User: The target is coenzyme PQQ synthesis protein D (PqqD) from Demequina: MIPDDALVTATWDDLIERDGQALALSGNDVSLLSELATAAVLFCAEGDATVSAIAAHLEELFGAPEGADTSAAVREVLTTLQNRGVVSITG

The starting binder is a nanobody, numbered sequentially along its chain: QVQLQESGGGLVMTGGSLRLSCAVSGRRFGTYAMAWFRQAPGKEREFVSGMSPLGSSTYSADSVKDRFTISRDKTKNTVYLQMNSLKPEDTAVYYCAAFKTLRLARLPSPENALYWGQGTQVTVSS

Here is the predicted structure of the unmutated complex.
Amino acid sequence: MIPDDALVTATWDDLIERDGQALALSGNDVSLLSELATAAVLFCAEGDATVSAIAAHLEELFGAPEGADTSAAVREVLTTLQNRGVVSITG
Amino acid sequence: QVQLQESGGGLVMTGGSLRLSCAVSGRRFGTYAMAWFRQAPGKEREFVSGMSPLGSSTYSADSVKDRFTISRDKTKNTVYLQMNSLKPEDTAVYYCAAFKTLRLARLPSPENALYWGQGTQVTVSS
């Protein structure tokens, strides 16, 4: 489990946005990001951020998911982004 | 906890130009879609121009789209509204706002704003 204080760093090569979604390039991969993933990536574009800070921002934009832990949803998104080379998680 | 501070308003003659600034303080300038609104005396606050979080897309009200341009300077954490060919009907208090939506099409709806600035007065005289 990724700790709340783990640091998330942007690692994409290029990023473009349209209509609430980002398209991220990392190496040979091109990824169309969900609105949730897009908001996380935009937050990290301004500098490294902890998992908890990203979760707070996403909750500000989208609200808390009903019956679900926001941190768990955020961790799943971040793991997917790391697997695609869009972010790096340390800690 | 984003704070927005407008500046650059003033008195200008019809046909003149002004550049408004919205200084963004707090964290993560590029995480919000941003827009300018205006409110004339006795009227509802109305949308002027909006910009996606990275500034890659903009959208302006029909009444101003040929004359007003929204832009950003990331190094200064500032959003601008360049106003050219000003008319008396452009007289209003101008507000900048940061939005909870990433969708440009939702920016004309002020209920999606998370943060508002205090406003800056623009007066266009004949």
């Amino acid at each position: 489990m990724i700790p709340d204080d783990a640091l998330v760093t942007a690692t994409w090569d290029d990023l473009i946005e349209r209509d609430g979604q980002a398209l991220a390039l990392s190496g040979n991969d091109v990824s169309l990001l969900s609105e949730l993933a897009t908001a996380a990536v935009l937050f990290c574009a301004e500098g490294d951020a902890t998992v908890s800070a990203i979760a707070a921002h996403l909750e500000e934009l989208f609200g808390a998911p009903e019956g679900a832990d926001t941190s768990a949803a955020v961790r799943e998104v971040l793991t997917t982004l790391q697997n695609r080379g869009v972010v790096s998680i340390t800690g | 906890q984003v704070q927005l501070q407008e500046s650059g308003g003033g008195l200008v003659m019809t046909g003149g130009s002004l550049r408004l600034s919205c200084a963004v303080s707090g964290r993560r300038f590029g995480t919000y879609a941003m827009a300018w609104f205006r409110q004339a005396p006795g009227k509802e606050r109305e949308f002027v121009s909006g910009m996606s979080p990275l500034g890659s897309s903009t959208y302006s009200a029909d009444s101003v789209k040929d004359r007003f341009t929204i832009s950003r300077d990331k190094t200064k954490n500032t959003v601008y509204l360049q106003m050219n060919s000003l008319k008396p009907e452009d007289t209003a208090v101008y507000y900048c706002a940061a939005f909870k939506t990433l969708r440009l099409a939702r920016l004309p709806s002020p209920e999606n704003a998370l943060y508002w600035g205090q406003g800056t007065q623009v007066t266009v005289s004949s």

How does it sit on the target?

Model: All structures and binding effects here come from computation rather than measurement. The nanobody covers a hydrophobic patch bordered by acidic residues. In CDR1, Arg28 and Thr31 rest on target Phe43, while Tyr32 lies against target His57, Glu60 and Leu61. CDR2 places Pro53 and Leu54 on target Leu42 and hydrogen-bonds to target Glu17. In CDR3, Leu102 sits against target Gly20, Thr38 and Ala39, Arg103 pairs with target Glu35, and Leu114 and Tyr115 meet target Glu60. Framework Lys74 forms a salt bridge with target Glu46.

User: What does Arg28→Thr/Thr31→Ser do to the two residues on target Phe43?

Model: Predicted binding is greatly reduced, and no reliable pose emerges. Both side chains shrink, which may leave the aromatic ring poorly covered.

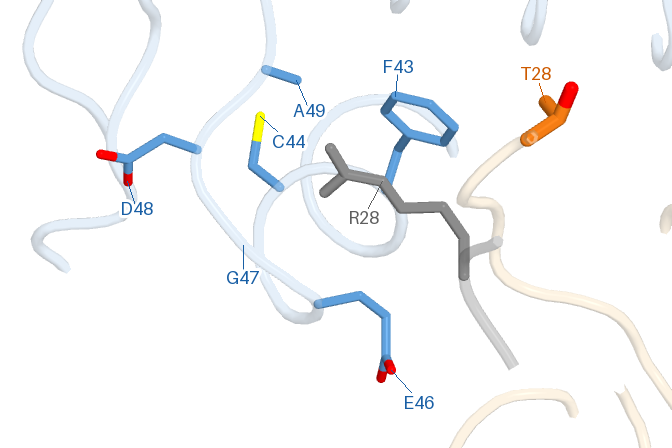
Arg28→Thr is overlaid on the baseline pose near target Phe43 and Glu46, with the old side chain gray, the new one orange and target residues blue. Dashes in these pictures mark polar contacts in a single prediction; only those that persist from model to model count as bonds in the text.

User: Binder Ser52 hydrogen-bonds to target Glu17, and Arg103 pairs with target Glu35. What about Ser52→Arg/Arg103→Asn?

Model: The modelled interface deteriorates. Arg52 forms a salt bridge with target Asp19 but also presses against target Arg18, while Asn103 rests on target Asp19. Binder Leu54 loses its backbone bond to target Glu17. Repulsion between the arginines and the lost bonds may outweigh the new contacts.

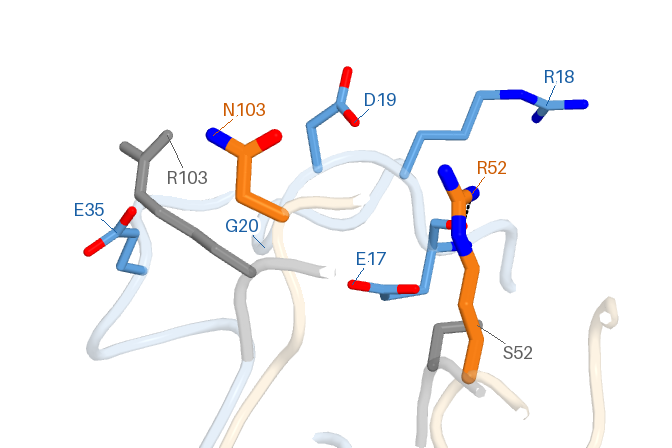
Ser52→Arg/Arg103→Asn is shown with target Glu17, Arg18, Asp19 and Glu35.

User: And Ser56→Arg/Leu102→Asn? The serine bonds to target Glu17, and the leucine touches target Gly20, Thr38 and Ala39.

Model: Predicted binding is sharply reduced, with no dependable placement. Arginine is probably too long to reproduce serine's close hydrogen bonds, and polar asparagine may be a poor substitute for leucine against the target helix.

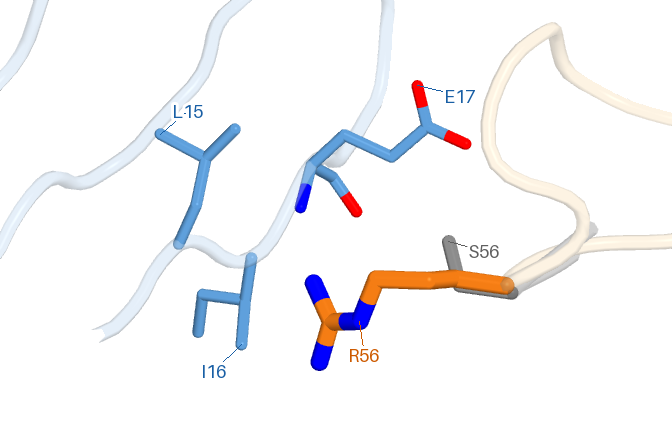
Ser56→Arg is overlaid on the baseline pose beside target Leu15, Ile16 and Glu17.

User: Binder Leu114 leans on target Glu60, and Tyr115 hydrogen-bonds to it. How does Leu114→Lys/Tyr115→His fare?

Model: The modelled interface deteriorates markedly. Lys114 gains a salt bridge to target Glu60, but His115 makes no lasting contact, and binder Tyr32 loses its hold on target His57 and Glu60. The charge pair apparently cannot replace what the tyrosines supply.

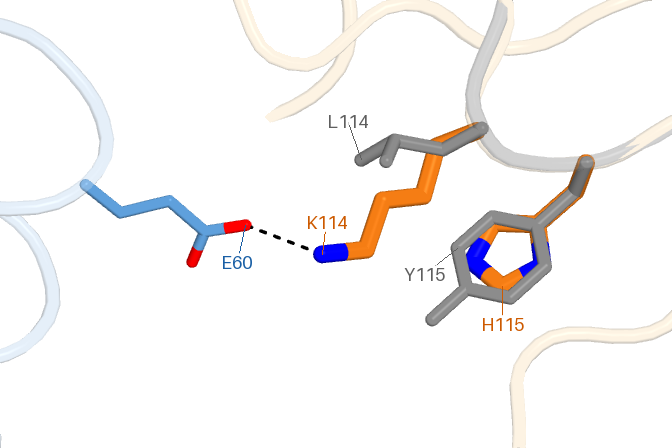
Leu114→Lys/Tyr115→His appears beside target Glu60, with the old binder overlaid on the new pose.

User: What follows from Thr31→Lys/Leu54→Met? The threonine touches target Phe43, and the leucine touches target Glu17 and Leu42.

Model: Predicted binding is much reduced, and the pose is uncertain. Lysine brings length and charge to a hydrophobic contact, while flexible methionine may fit less snugly than leucine. Either could be responsible.

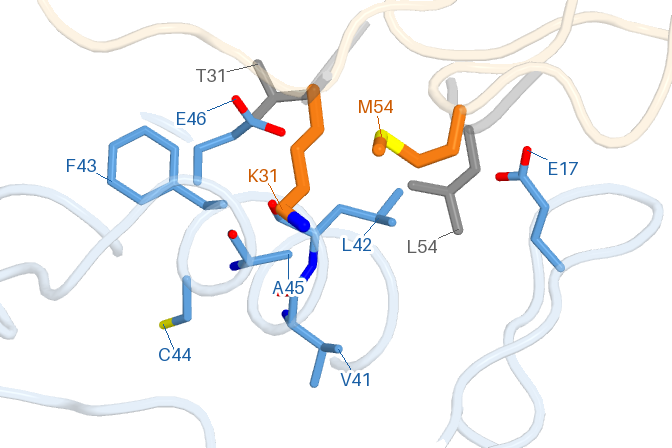
Thr31→Lys/Leu54→Met is laid onto the baseline pose near target Glu17, Leu42 and Phe43.

User: Binder Phe29 only grazes target Glu46, whereas Ser52 bonds to target Glu17. What happens with Phe29→Ser/Ser52→His?

Model: This design has greatly reduced predicted binding and no settled pose. Histidine may crowd target Glu17, and losing the phenylalanine could remove internal support for CDR1.

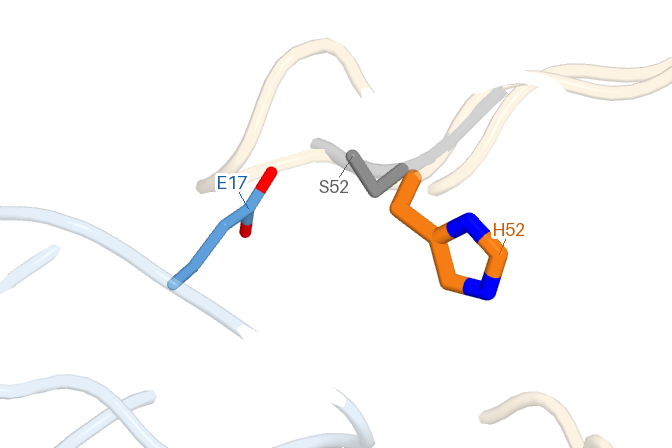
Ser52→His is overlaid on the baseline pose beside target Glu17.

User: How about Leu114→Ile/Tyr115→Phe, at the binder pair contacting target Glu60?

Model: Predicted binding is reduced. Ile114 still rests on the glutamate, but Phe115 only brushes it, and binder Tyr32 loses its packing there. The missing hydroxyl and its hydrogen bond are a likely cause, although the isoleucine may contribute.

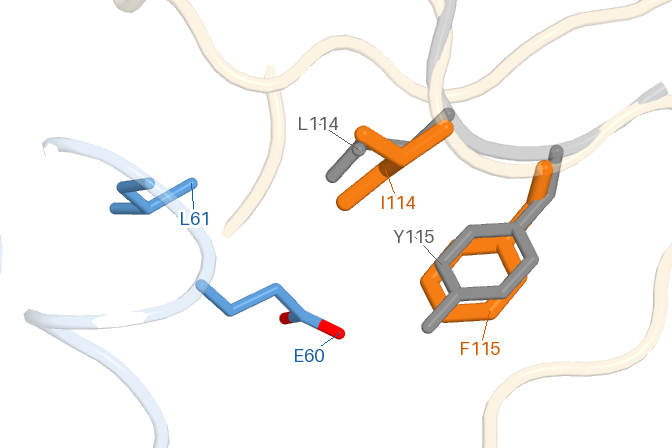
Leu114→Ile/Tyr115→Phe is shown with target Glu60 and Leu61.

User: What about Tyr32→Lys/Ser56→Arg? The tyrosine lies on target His57, Glu60 and Leu61, and the serine bonds to target Glu17.

Model: The modelled interface deteriorates severely, leaving no trustworthy pose. Positive charges might seem suited to these glutamates, but they probably cannot replace a fitted ring and short hydrogen bonds.

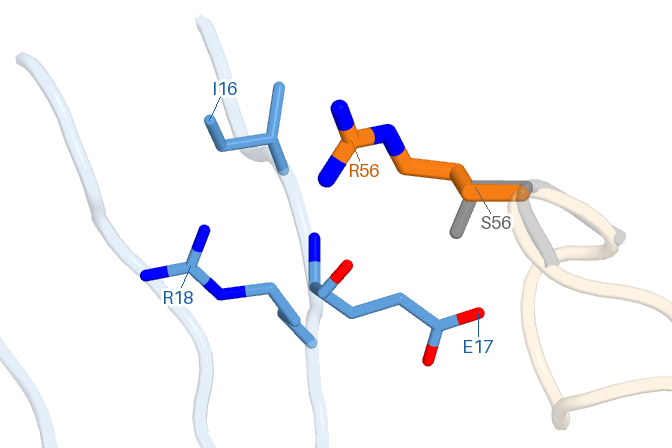
Ser56→Arg is laid onto the baseline pose near target Ile16, Glu17 and Arg18.

User: Binder Ser52 and Leu54 both bond to target Glu17, the leucine through its backbone. What does Ser52→Tyr/Leu54→Ile do?

Model: Predicted binding is strongly reduced. Ile54 touches target Leu15, Ile16, Glu17, Ala22 and Leu42, and Tyr52 lies against that glutamate. However, binder positions 52, 54 and 56 all lose their hydrogen bonds to it. Broader packing and a new bond from binder Ser57 seem insufficient compensation.

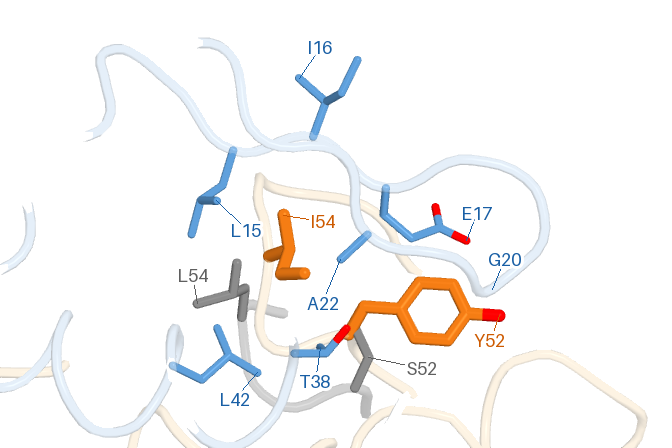
Ser52→Tyr/Leu54→Ile is shown with target Leu15, Ile16, Glu17, Ala22 and Leu42.

User: And Tyr32→Lys/Arg103→Tyr, where the old residues bond to target Glu60 and Glu35, respectively?

Model: The modelled interface deteriorates greatly, and the binder cannot be placed reliably. Both designs containing Lys32 fare badly, suggesting that the Tyr32 ring matters, though neither isolates that edit.

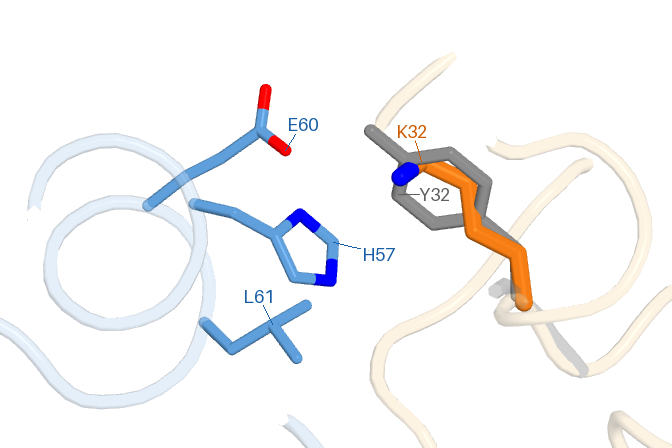
Tyr32→Lys is overlaid on the baseline pose against target His57, Glu60 and Leu61.

User: Binder Phe29 and Gly55 only skim target Glu46 and Glu17, respectively. What comes of Phe29→Leu/Gly55→Phe?

Model: Predicted binding is heavily reduced, with no clear pose. Such light contacts do not explain the loss. Glycine may permit a CDR2 turn that phenylalanine disrupts, or Phe29 may help shape CDR1.

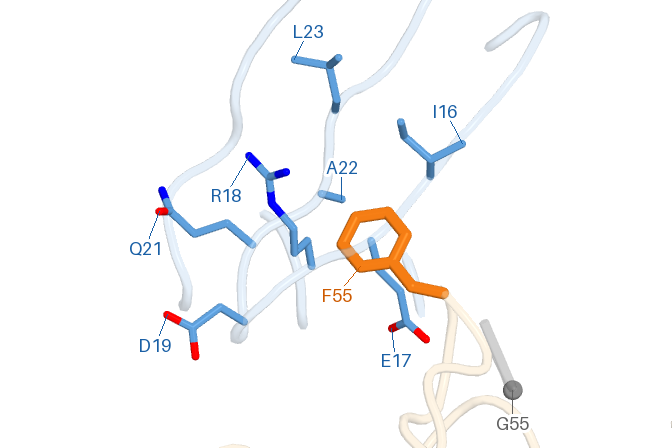
Gly55→Phe is laid onto the baseline pose near target Glu17, Arg18 and Asp19.

User: What about Ser56→Gly/Arg103→Met, which replaces partners of target Glu17 and Glu35?

Model: The modelled interface deteriorates. Neither new residue keeps a steady contact, and binder Leu102 loses its packing on target Thr38. The lost polar bonds are a plausible cause, and glycine may also loosen CDR2.

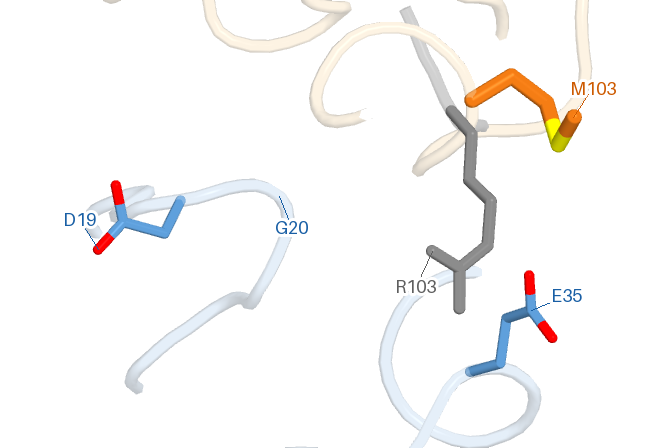
Arg103→Met is shown with target Asp19, Gly20 and Glu35.

User: Binder Leu54 sits on target Glu17 and Leu42, and Lys100 on target Leu61. How does Leu54→Glu/Lys100→Ile fare?

Model: Predicted binding is greatly reduced, and the pose is unresolved. Glu54 would put negative charge beside an acid and a hydrophobic side chain, probably suiting neither. Branched Ile100 might also distort CDR3.

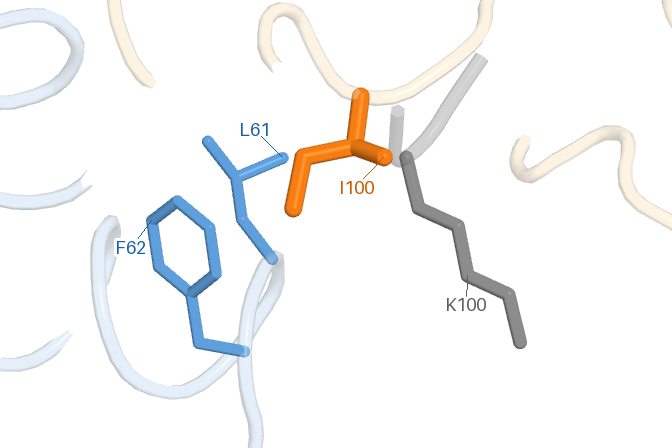
Lys100→Ile is overlaid on the baseline pose near target Leu61 and Phe62.

User: And Gly30→Asp/Leu114→Phe? The glycine brushes target Leu42 and Glu46, and the leucine rests on target Glu60.

Model: The modelled interface deteriorates sharply, without a dependable pose. Aspartate may repel target Glu46, while the larger ring could crowd the contacts around target Glu60.

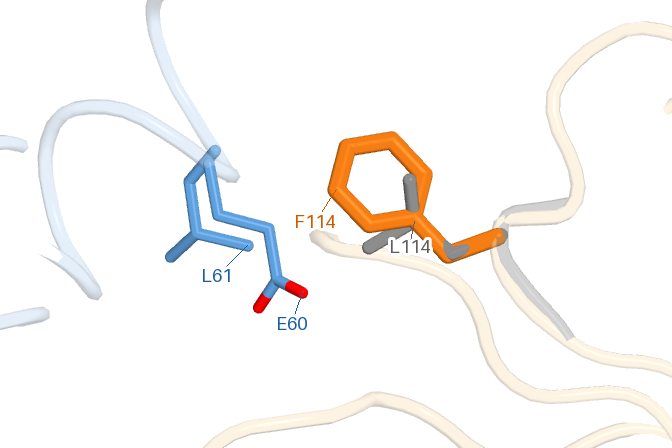
Leu114→Phe is laid onto the baseline pose beside target Glu60 and Leu61.

User: What does Thr31→Ser/Arg103→Ser do, given the old contacts with target Phe43 and Glu35?

Model: Predicted binding is essentially unchanged, so the starting design remains the baseline. Ser31 still rests on target Phe43, and Ser103 lightly touches target Asp19 and Gly20. The salt bridge to target Glu35 therefore looks dispensable here.

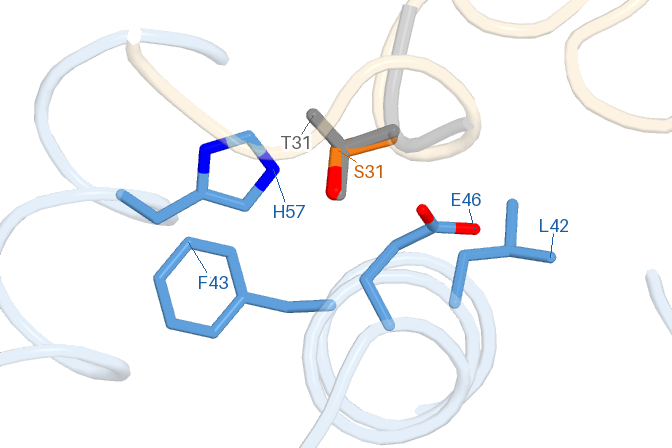
Thr31→Ser is shown with target Leu42, Phe43, Glu46 and His57.

User: How about Gly30→Pro/Leu54→Phe? The glycine grazes target Leu42 and Glu46, and the leucine meets target Glu17 and Leu42.

Model: Predicted binding is severely reduced, and no convincing pose appears. Proline restricts a backbone that may need glycine's freedom, and phenylalanine may be too bulky for the leucine's site.

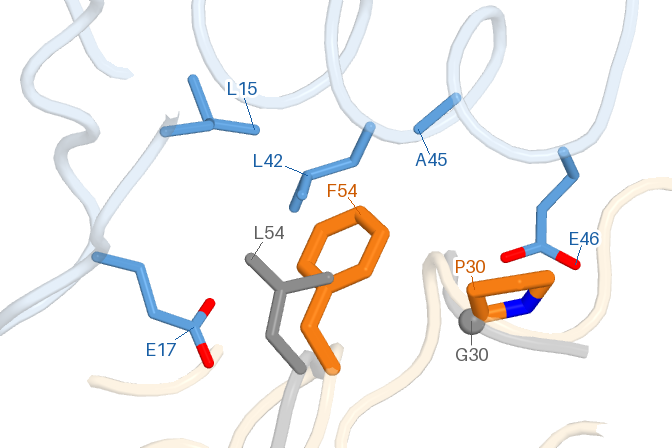
Gly30→Pro/Leu54→Phe is overlaid on the baseline pose near target Glu17, Leu42 and Glu46.

User: Binder Thr31 rests on target Phe43, while Thr101 has no stable target contact. What happens with Thr31→Ser/Thr101→Gly?

Model: The modelled interface improves, and this design becomes the baseline. Gly101 forms a backbone-to-backbone hydrogen bond with target Leu61, although binder Lys100 loses its packing there. Ser31 only skims target Leu42, Phe43, His57 and Leu61. Glycine plausibly lets the loop bend into bonding position, but it is not tested apart from Ser31.

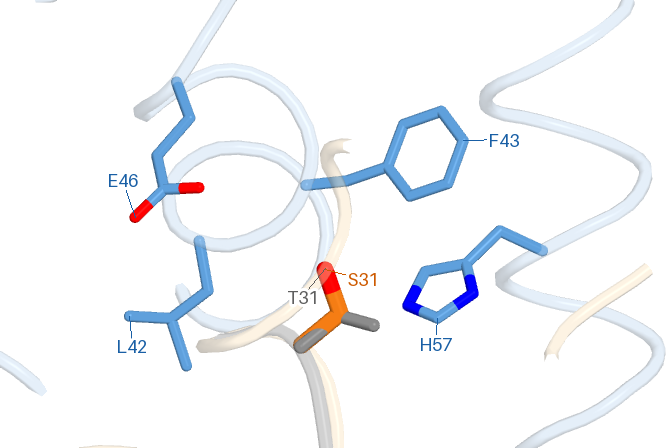
Thr31→Ser appears among target Leu42, Phe43, Glu46 and His57.

User: In this baseline, Lys100 grazes target Glu60 and Leu61, while Arg103 touches target Asp19 and Gly20 and pairs with target Glu35. What about Lys100→Arg/Arg103→Ser?

Model: Predicted binding is greatly reduced, so the baseline stays. Arg100 bonds to the backbone of target Leu61 and lies against it and target Phe62, while Ser103 has no lasting contact. The pose shifts, and binder Gly101 and Ser56 lose their bonds to the target backbone. Arg100 may compete with Gly101 for the same site.

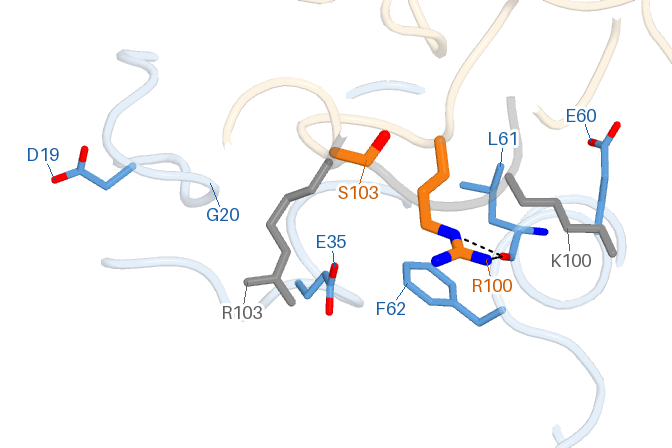
Lys100→Arg/Arg103→Ser is shown with target Asp19, Glu35, Leu61 and Phe62.

User: And Phe99→Ile/Arg103→Ser? The phenylalanine brushes target Leu61, and the arginine contacts target Asp19, Gly20 and Glu35.

Model: Predicted binding is improved, and both edits are kept. Ile99 still only brushes target Leu61. Ser103 sits against target Asp19 and hydrogen-bonds to it, and binder Tyr59 gains a bond to the same aspartate. Since Ser103 also appears in designs that bring no gain, its value probably depends on its surroundings. Ile99 may help reshape the loop, though its contacts do not show how.

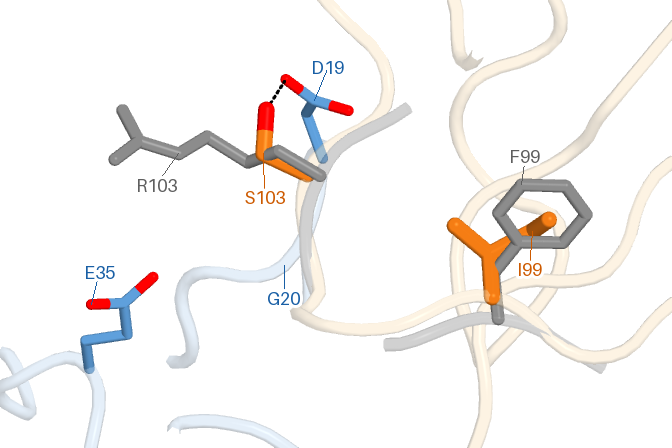
Phe99→Ile/Arg103→Ser is shown with target Asp19, Gly20 and Glu35.

User: Which design is best overall?

Model: The one carrying Thr31→Ser/Phe99→Ile/Thr101→Gly/Arg103→Ser. Its interface is modelled with confidence, and predicted binding is greatly improved over the start.

Its sequence is: QVQLQESGGGLVMTGGSLRLSCAVSGRRFGSYAMAWFRQAPGKEREFVSGMSPLGSSTYSADSVKDRFTISRDKTKNTVYLQMNSLKPEDTAVYYCAAIKGLSLARLPSPENALYWGQGTQVTVSS

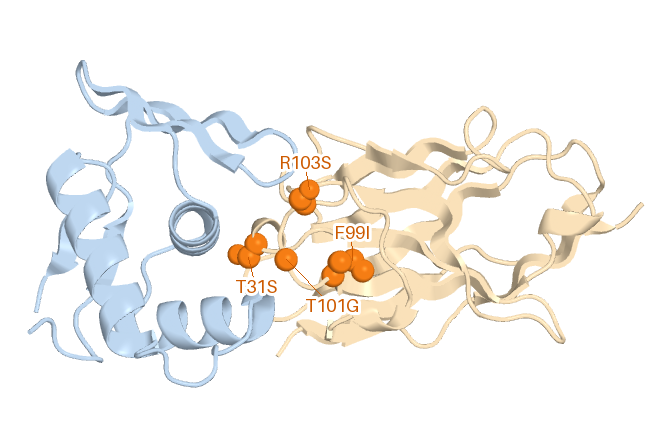
The whole final complex shows the target in pale blue and the binder in pale orange, with side chains that differ from the start as orange spheres.

User: What does this target want from a binder?

Model: The predictions favor hydrogen-bond donors fitted closely to its acidic residues. Binder Ser52, Ser56 and the Leu54 backbone hold target Glu17. Binder Ser57, Tyr59, Ser103 and the Leu104 backbone surround target Asp19, and the tyrosines at binder positions 32 and 115 bond to target Glu60.

Between these sites, they favor moderately sized hydrophobic residues: Pro53 and Leu54 on target Leu42, and Leu102 against target Thr38, Ala39 and Phe62. Target Phe43 is covered by a small residue at binder position 31 and by the long Arg28, which also bonds to the nearby target backbone. Glycine at binder position 101 appears to suit backbone pairing with target Leu61.

Because the edits come in pairs, individual preferences remain inferences. Still, the predictions disfavor bulky residues at binder positions 52, 55 and 56, replacing Phe29, Gly30 or Leu54, and giving up Tyr32 or Tyr115. They also disfavor trading fitted contacts for positive charge: acidic as this surface is, every design that introduces lysine or arginine has reduced predicted binding.